Edits to a nanobody modelled against a SiaC family protein

The target is a SiaC family regulatory phosphoprotein domain-containing protein from a Flavobacteriales bacterium, possibly a single domain of it: MQPFELTPTAKTPRVLLDPGRGVLELSGSSIHENADRFFRPLFDQVRAYLTAPQRTTTVRIELEYFNSSSAKYLLDLLRIVDDGHTGGLTSATLEWAYRADDLDMREAGEDFRGLLDMPVRLVQRRS

The starting binder is a 118-residue nanobody (VHH): QVQLVQSGGGLVQAGGSLRLSCAASVRTFRHYFVGWYRQAPGKQRELVADIFLGSFTNYADSGKGRFTISRDNAKNTVYLQMNRLKPEDTAVYYCHATGLFNSDDEAWGQGTQVTVSS

Computed backbone of the complex, before any changes:
Amino acid sequence: MQPFELTPTAKTPRVLLDPGRGVLELSGSSIHENADRFFRPLFDQVRAYLTAPQRTTTVRIELEYFNSSSAKYLLDLLRIVDDGHTGGLTSATLEWAYRADDLDMREAGEDFRGLLDMPVRLVQRRS
Amino acid sequence: QVQLVQSGGGLVQAGGSLRLSCAASVRTFRHYFVGWYRQAPGKQRELVADIFLGSFTNYADSGKGRFTISRDNAKNTVYLQMNRLKPEDTAVYYCHATGLFNSDDEAWGQGTQVTVSS
């Protein structure tokens, strides 16, 4: 399986799925109106990775902002990985990054932790 | 199943303000995706603002800078503060909520009329 990568725009995040390392990274912002069109190909790629995953999988979420439309799809994305974790396919961890001055993003990470079975690490970014 | 009761609205002069309220029947309203929509006569229902996880907000261009969505988790209530109202804001306003864990747990409020006279 080849790495899957999306270049960021002002309204869509950067994506890297590296199947050789078992790493899924999202960074930037997710404020686009058609979140379904953006996330659907990514769901397919993550499902494909989980047919032959690495022993460990790390999801890194490093979003500066996301709108409520994106939030539902972000939860759905994380649940695909979480199902692989609870099903014993891979040992997954979510790393949720936030800036020290962004209490809303930190609290969003706490909310996602309460919704997932895989371990969630809240990671403070320096800048 | 979530149930929503709206209050606020009414008739106001252009430039005035109104606050709409949407109260929910559930304990964990912060775990619902909540939005305000409006529908003018002969037009399609359109999003005005929404709120997720207590503090993440999004605004339609038509009300950006004038409208503020907020949440009071202790009262299980979401508000829409509308300032500097214009005649084109005249519509029936609806709140809508969908459960994050159960998309079948969905409801619309009963609607409230907002009328802005010039």

The target site spans two helical stretches, Ser68 to Arg79 and Asp104 to Leu115, along with the strand residue Leu63 and the loop from Tyr65 to Asn67. Numbering runs sequentially along each chain and follows no antibody scheme. All structures and binding changes are computational predictions, not measurements. Each design is built on and compared with the best so far, called the reference. Initially this is the starting nanobody, which has no reliable predicted position on the target.

The interaction made by the F52H variant is predicted to lose strength against the reference. The edit puts a smaller, more polar ring in the binder's CDR2. Neither version docks convincingly, so contacts cannot explain the decline, and Phe52 stays.

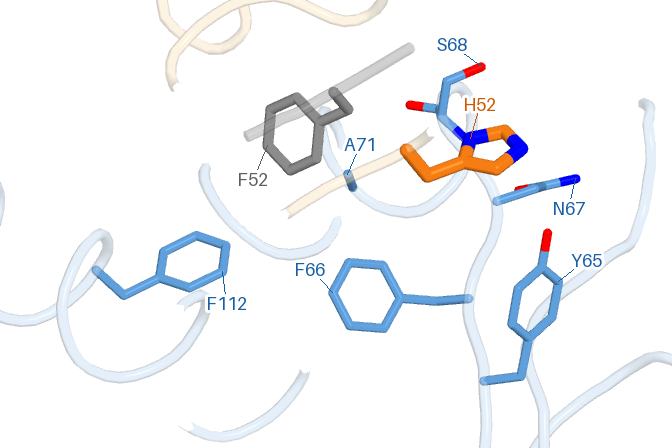
F52H near target Phe66, Ser68, Ala71 and Phe112, with the old side chain gray, the new one orange and target residues blue. In every panel, a dashed line is a polar contact in that particular model; the text counts only contacts that most of the models share.

Against the reference, F101Y is predicted to leave binding about unchanged. In CDR3, where the phenylalanine had no dependable placement, Tyr101 rests against the target's Leu115 and hydrogen-bonds to the backbone of Gly114 and Leu115. These contacts bring no clear advantage, and the edit is not kept.

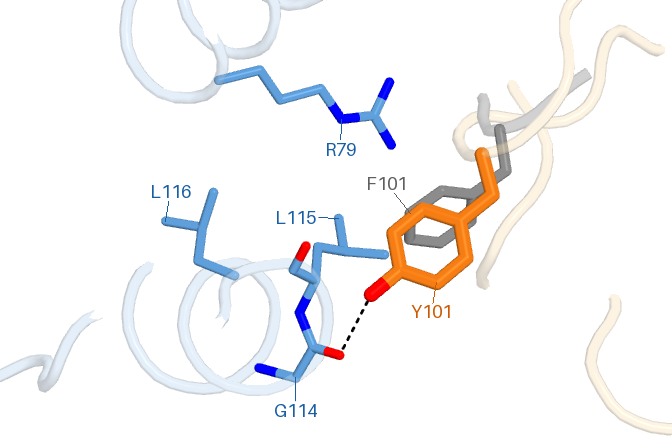
F101Y with target Arg79, Gly114, Leu115 and Leu116.

F52T is expected to weaken the complex. Threonine is short and polar, and the binder's placement remains uncertain with or without it. Together with the histidine result, this suggests that binder position 52 prefers a larger nonpolar side chain. The reference stands.

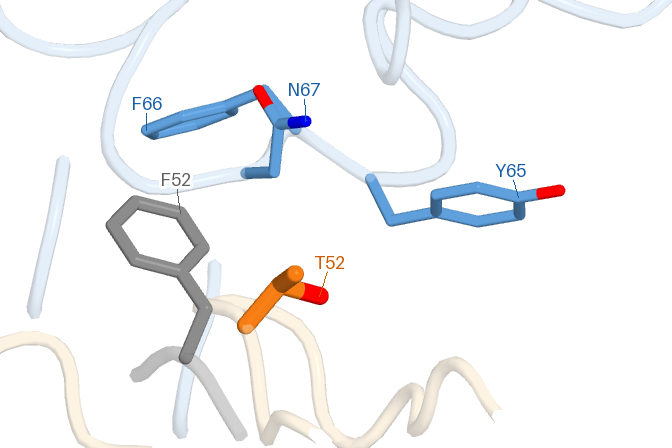
F52T near target Tyr65, Phe66 and Asn67, with the old binder laid onto the new pose.

For L53F, the computed outcome is positive for binding. The previously unsettled binder now has a defined position, with Phe53 of CDR2 lying against the target's Ala108, Asp111, Phe112 and Leu115. A broad aromatic ring plausibly covers this largely nonpolar helix face better than leucine does. This design becomes the reference.

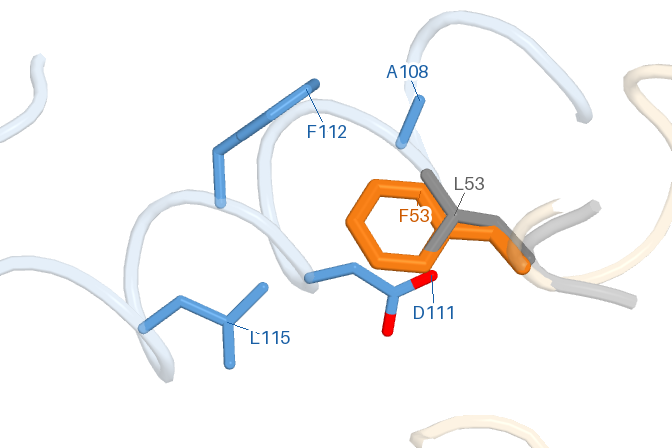
L53F with target Ala108, Asp111, Phe112 and Leu115.

Modelling places F101L above the reference. Phe101 touches the target's Leu115, whereas Leu101 also contacts Arg79 and forms a backbone hydrogen bond to it. The binder's His31 gains contact with Leu115 as its Leu100 loses it. The smaller aliphatic side chain may let CDR3 settle closer to Arg79, and it is carried forward.

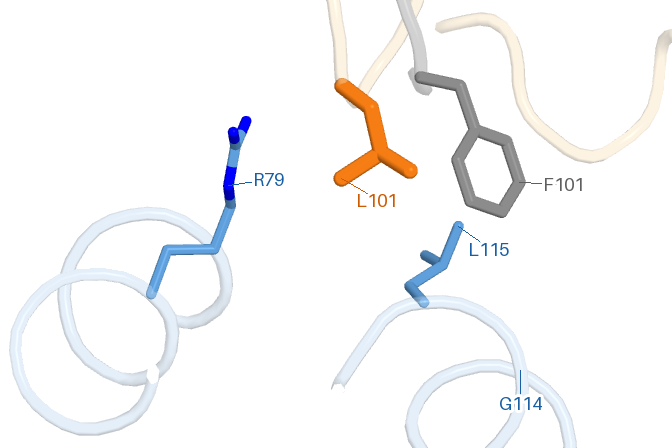
F101L with target Arg79, Gly114 and Leu115.

The F52M+G99H variant is predicted to gain strength over the reference. Met52 meets the same target residues as Phe52, namely Ser68, Ala71, Lys72 and Leu75, while CDR3 position 99 makes no lasting target contact as either glycine or histidine. Flexible methionine may fit the helix more closely, but this design alone cannot apportion the gain. Both edits are kept.

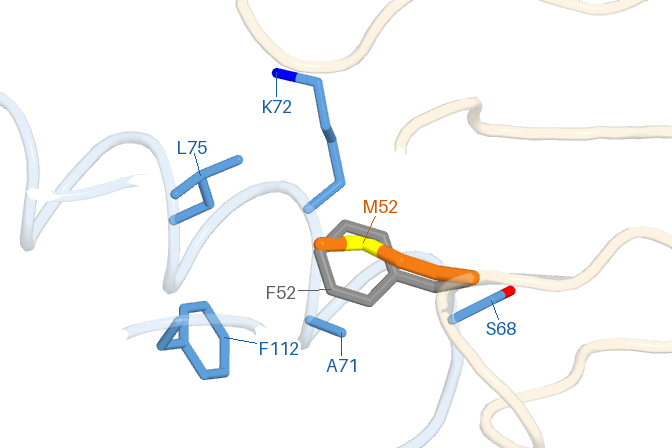
F52M with target Ser68, Ala71, Lys72, Leu75 and Phe112.

S103D is predicted to leave the binder about as good as the reference. Neither serine nor aspartate engages the target steadily from this CDR3 position, so the added charge has no evident partner. The binder's Ser55 loses contact with the target's Asp104 at no apparent cost. The edit is dropped.

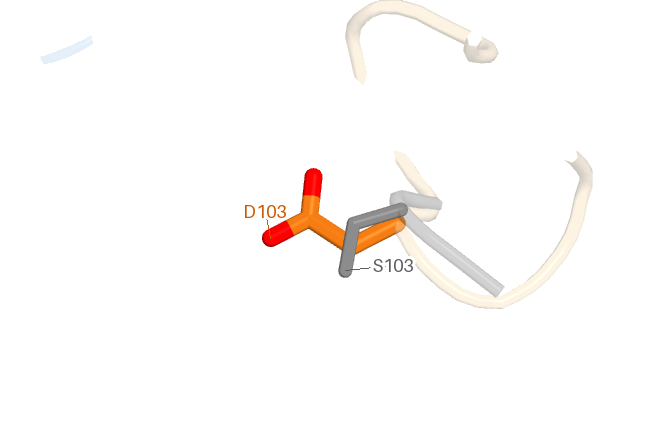
S103D, with no target residue close enough to be drawn.

D50N+L100F is expected to weaken the complex sharply. In the reference, Asp50 of CDR2 hydrogen-bonds to the target's Ser68, and Leu100 of CDR3 lies against Lys72 and Leu75. The variant has no reliable docking position. Removing the charge, adding the ring or both could be responsible, and neither edit is kept.

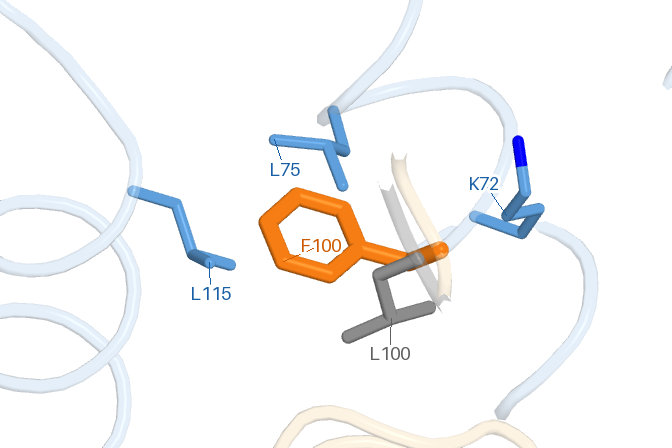
L100F near target Lys72, Leu75 and Leu115, with the variant laid onto the earlier design's pose.

For F56Q, the computed outcome is strongly negative. Phe56 of CDR2 sits among the target's Phe66, Ala71 and Ala108, and with glutamine the binder loses its defined placement. A polar amide is probably a poor substitute for a ring in such nonpolar surroundings, so Phe56 is retained.

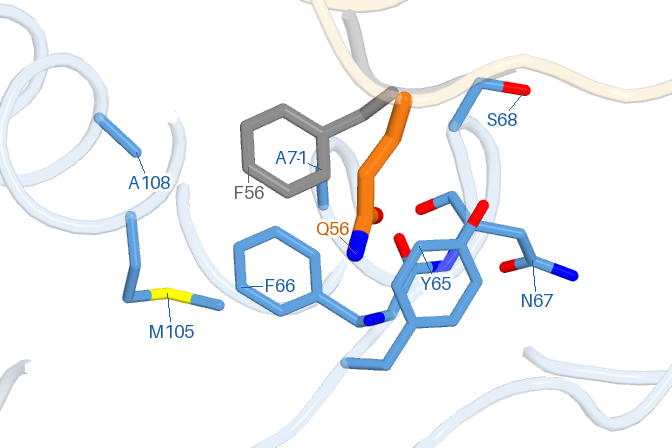
F56Q near target Phe66, Ala71, Met105 and Ala108, with the variant laid onto the earlier design's pose.

Modelling puts F33R+F53L far below the reference. Phe33 of CDR1 contacts the target's Ser68 and Lys72, but Arg33 finds no steady partner. Leu53 touches the target's Ala71 and Phe112, giving up the ring's contacts with Asp111 and Leu115, and the binder's Met52 leaves Leu75. The binder gains a backbone hydrogen bond from its Gly54 and a salt bridge from its Arg71, both to target Asp111, yet these do not compensate. The earlier L53F gain suggests that the reversal contributes, though the share of Arg33 is unknown. Both edits are discarded.

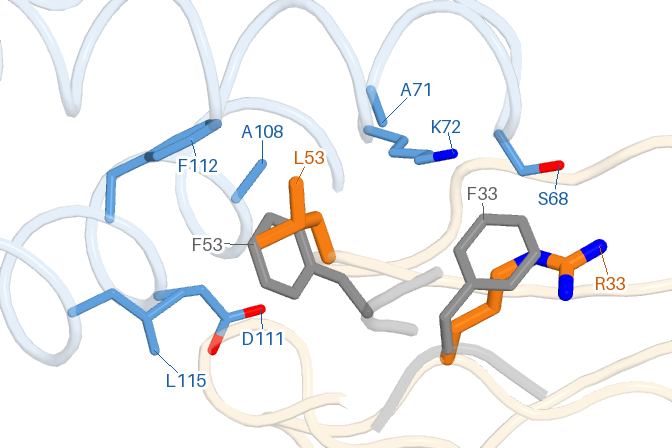
F33R+F53L with target Ser68, Ala71, Lys72, Asp111, Phe112 and Leu115.

The interaction made by the F53Y variant is predicted to lose much of the reference's strength. Phe53 lies against the target's Asp111, Phe112 and Leu115, and adding just a hydroxyl leaves the binder without a convincing position. That group may lack room or a hydrogen-bond partner at the ring's tip. Phe53 stays.

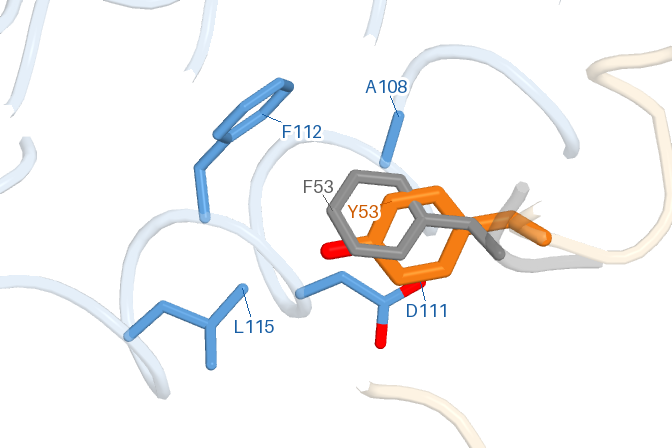
F53Y near target Ala108, Asp111, Phe112 and Leu115, with the variant laid onto the earlier design's pose.

Against the reference, L101F is predicted to make a much poorer binder. Phe101 keeps leucine's contacts with the target's Arg79 and Leu115 and adds Leu75, while the binder's Phe56 reaches Met105. The contacts do not explain the loss, but it agrees with the earlier preference for Leu101, which is retained.

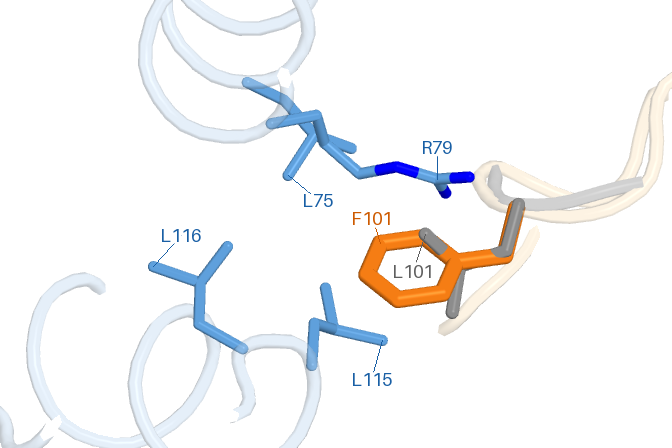
L101F with target Leu75, Arg79, Leu115 and Leu116.

L101H is expected to weaken the complex greatly. His101 touches and hydrogen-bonds to the target's Arg79 but gives up leucine's contact with Leu115. The polar bond seems not to repay the lost nonpolar contact, and none of the rings tried here matches leucine. The reference is unchanged.

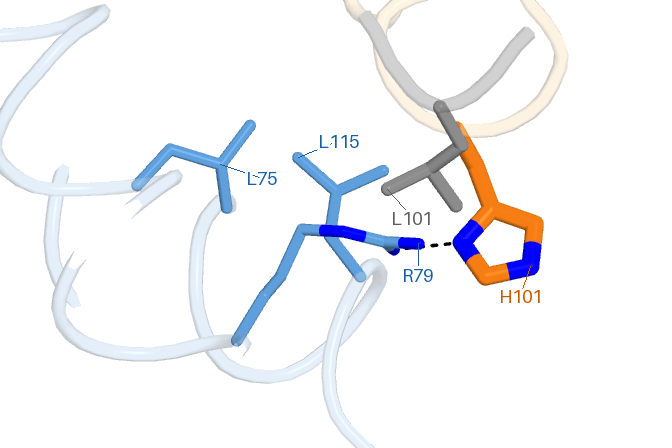
L101H with target Leu75, Arg79 and Leu115.

For M52F, the computed outcome is negative. Phe52 retains methionine's contacts with the target's Ser68, Ala71, Lys72 and Leu75 and adds Phe112, and the binder's Phe56 again reaches Met105. Because His99 is still present, this reversal isolates a benefit of Met52, perhaps from its ability to adapt to the helix surface. Methionine stays.

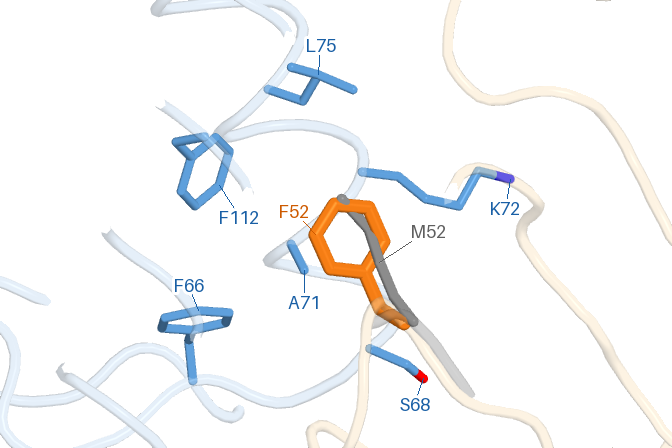
M52F with target Ser68, Ala71, Lys72, Leu75 and Phe112.

Modelling ranks S55P above the reference. Ser55 of CDR2 touches the target's Asp104, and Pro55 extends this to Met105. The neighboring Phe56 gains contacts with the target's Leu63, Met105 and Phe112. Proline's nonpolar surface may help directly, and its constrained backbone may also seat Phe56 better. This design is the new reference.

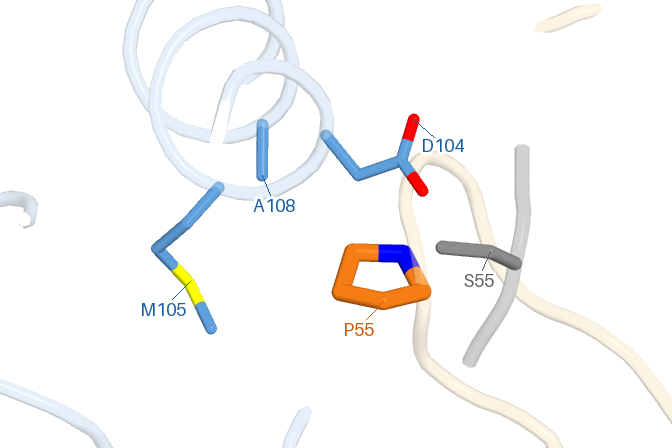
S55P with target Asp104, Met105 and Ala108.

The L100Y variant is predicted to lose strength heavily against the reference. Leu100 nestles against the target's Lys72 and Leu75, whereas the tyrosine design cannot be placed with confidence. A bulky ring may not fit here, which could also account for some of the loss with D50N+L100F. Leu100 is kept.

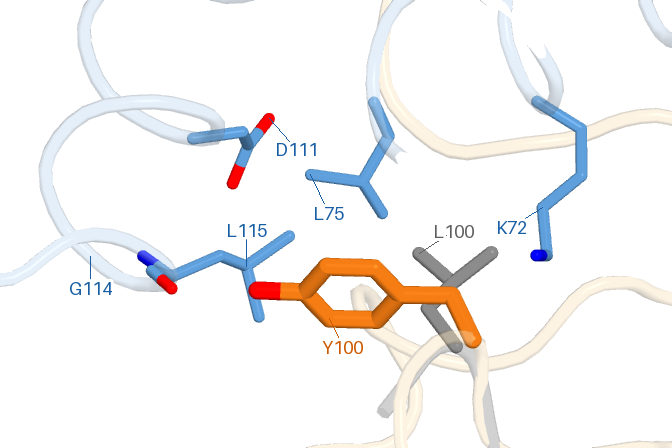
L100Y near target Lys72, Leu75, Asp111 and Leu115, with the variant laid onto the earlier design's pose.

Against the reference, P55I is predicted to make a better binder. Ile55 keeps proline's contacts with the target's Asp104 and Met105 and adds Ala108. Elsewhere in the binder, Leu100 regains target Leu115, while Phe53 loses Ala108 and Phe56 loses Met105. The progression from serine through proline to isoleucine suggests that nonpolar surface matters more here than proline's rigidity. Ile55 is carried forward.

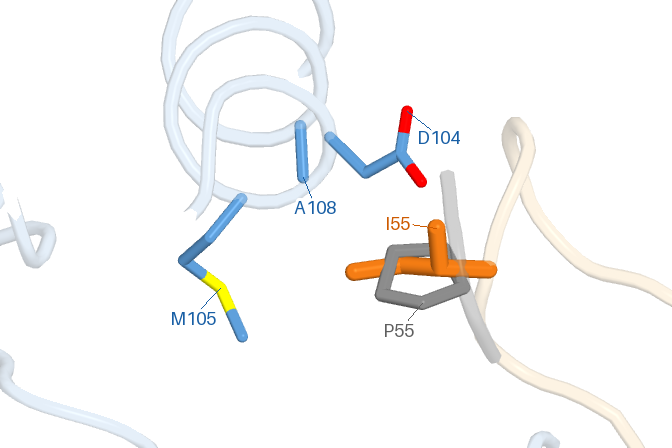
P55I with target Asp104, Met105 and Ala108.

L100W+L101P is expected to weaken the complex severely. In the reference, both leucines contact the target's Leu115, with Leu100 also against Lys72 and Leu75, and Leu101 against Arg79. The variant has no trustworthy placement. Tryptophan may crowd the surface and proline may distort CDR3, but their effects cannot be separated. Neither is kept.

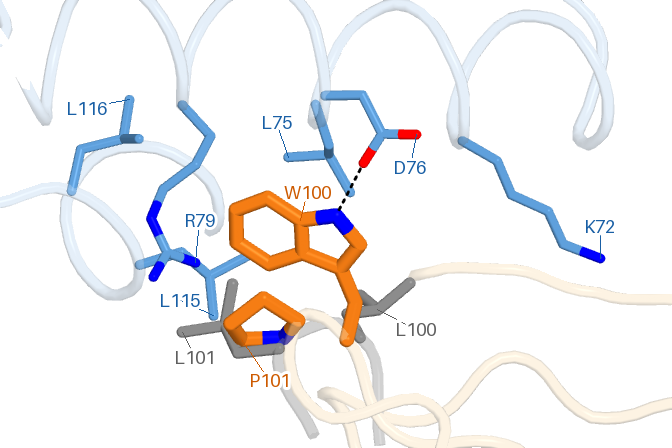
L100W+L101P near target Lys72, Leu75, Arg79 and Leu115, with the variant laid onto the earlier design's pose.

The best design overall carries F52M+L53F+S55I+G99H+F101L, has a confidently modelled interface and is predicted to bind far better than the start: QVQLVQSGGGLVQAGGSLRLSCAASVRTFRHYFVGWYRQAPGKQRELVADIMFGIFTNYADSGKGRFTISRDNAKNTVYLQMNRLKPEDTAVYYCHATHLLNSDDEAWGQGTQVTVSS

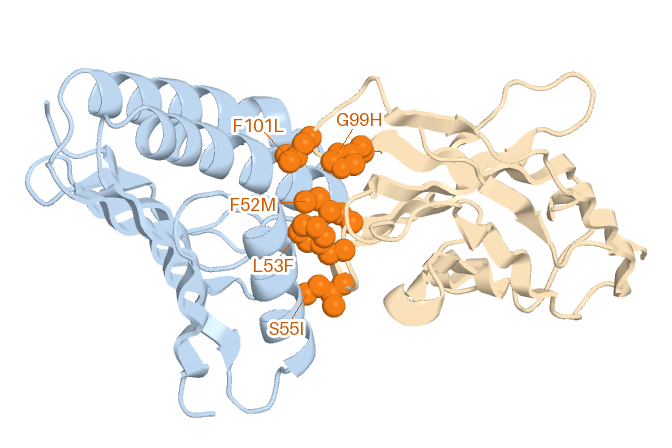
The whole final complex, with the target pale blue, the binder pale orange and side chains that differ from the start as orange spheres.

The predictions favor a largely nonpolar binder surface spanning both helical stretches of the target. CDR2 supplies most of it: flexible Met52 against target Ala71, Lys72, Leu75 and Phe112; aromatic Phe53 against Asp111, Phe112 and Leu115; branched Ile55 against Asp104, Met105 and Ala108; and aromatic Phe56 among Leu63, Phe66, Ala71, Ala108 and Phe112. In CDR3, leucines are favored at 100 and 101, where together they cover target Lys72, Leu75, Arg79 and Leu115.

Around this core, the binder's Asp50 and the backbone of its Thr57 hydrogen-bond to target Ser68, which binder Phe33 also touches. The binder's Arg30 forms a salt bridge with target Asp111, and its His31 meets Leu115. None of these supporting residues is tested alone, nor is His99.

The predictions argue against polar replacements at binder positions 52 and 56, a hydroxyl on the ring at 53, and aromatic rings at 100 or 101. Extra contacts or hydrogen bonds do not by themselves improve predicted binding, which appears to depend more on nonpolar side chains of the right shape.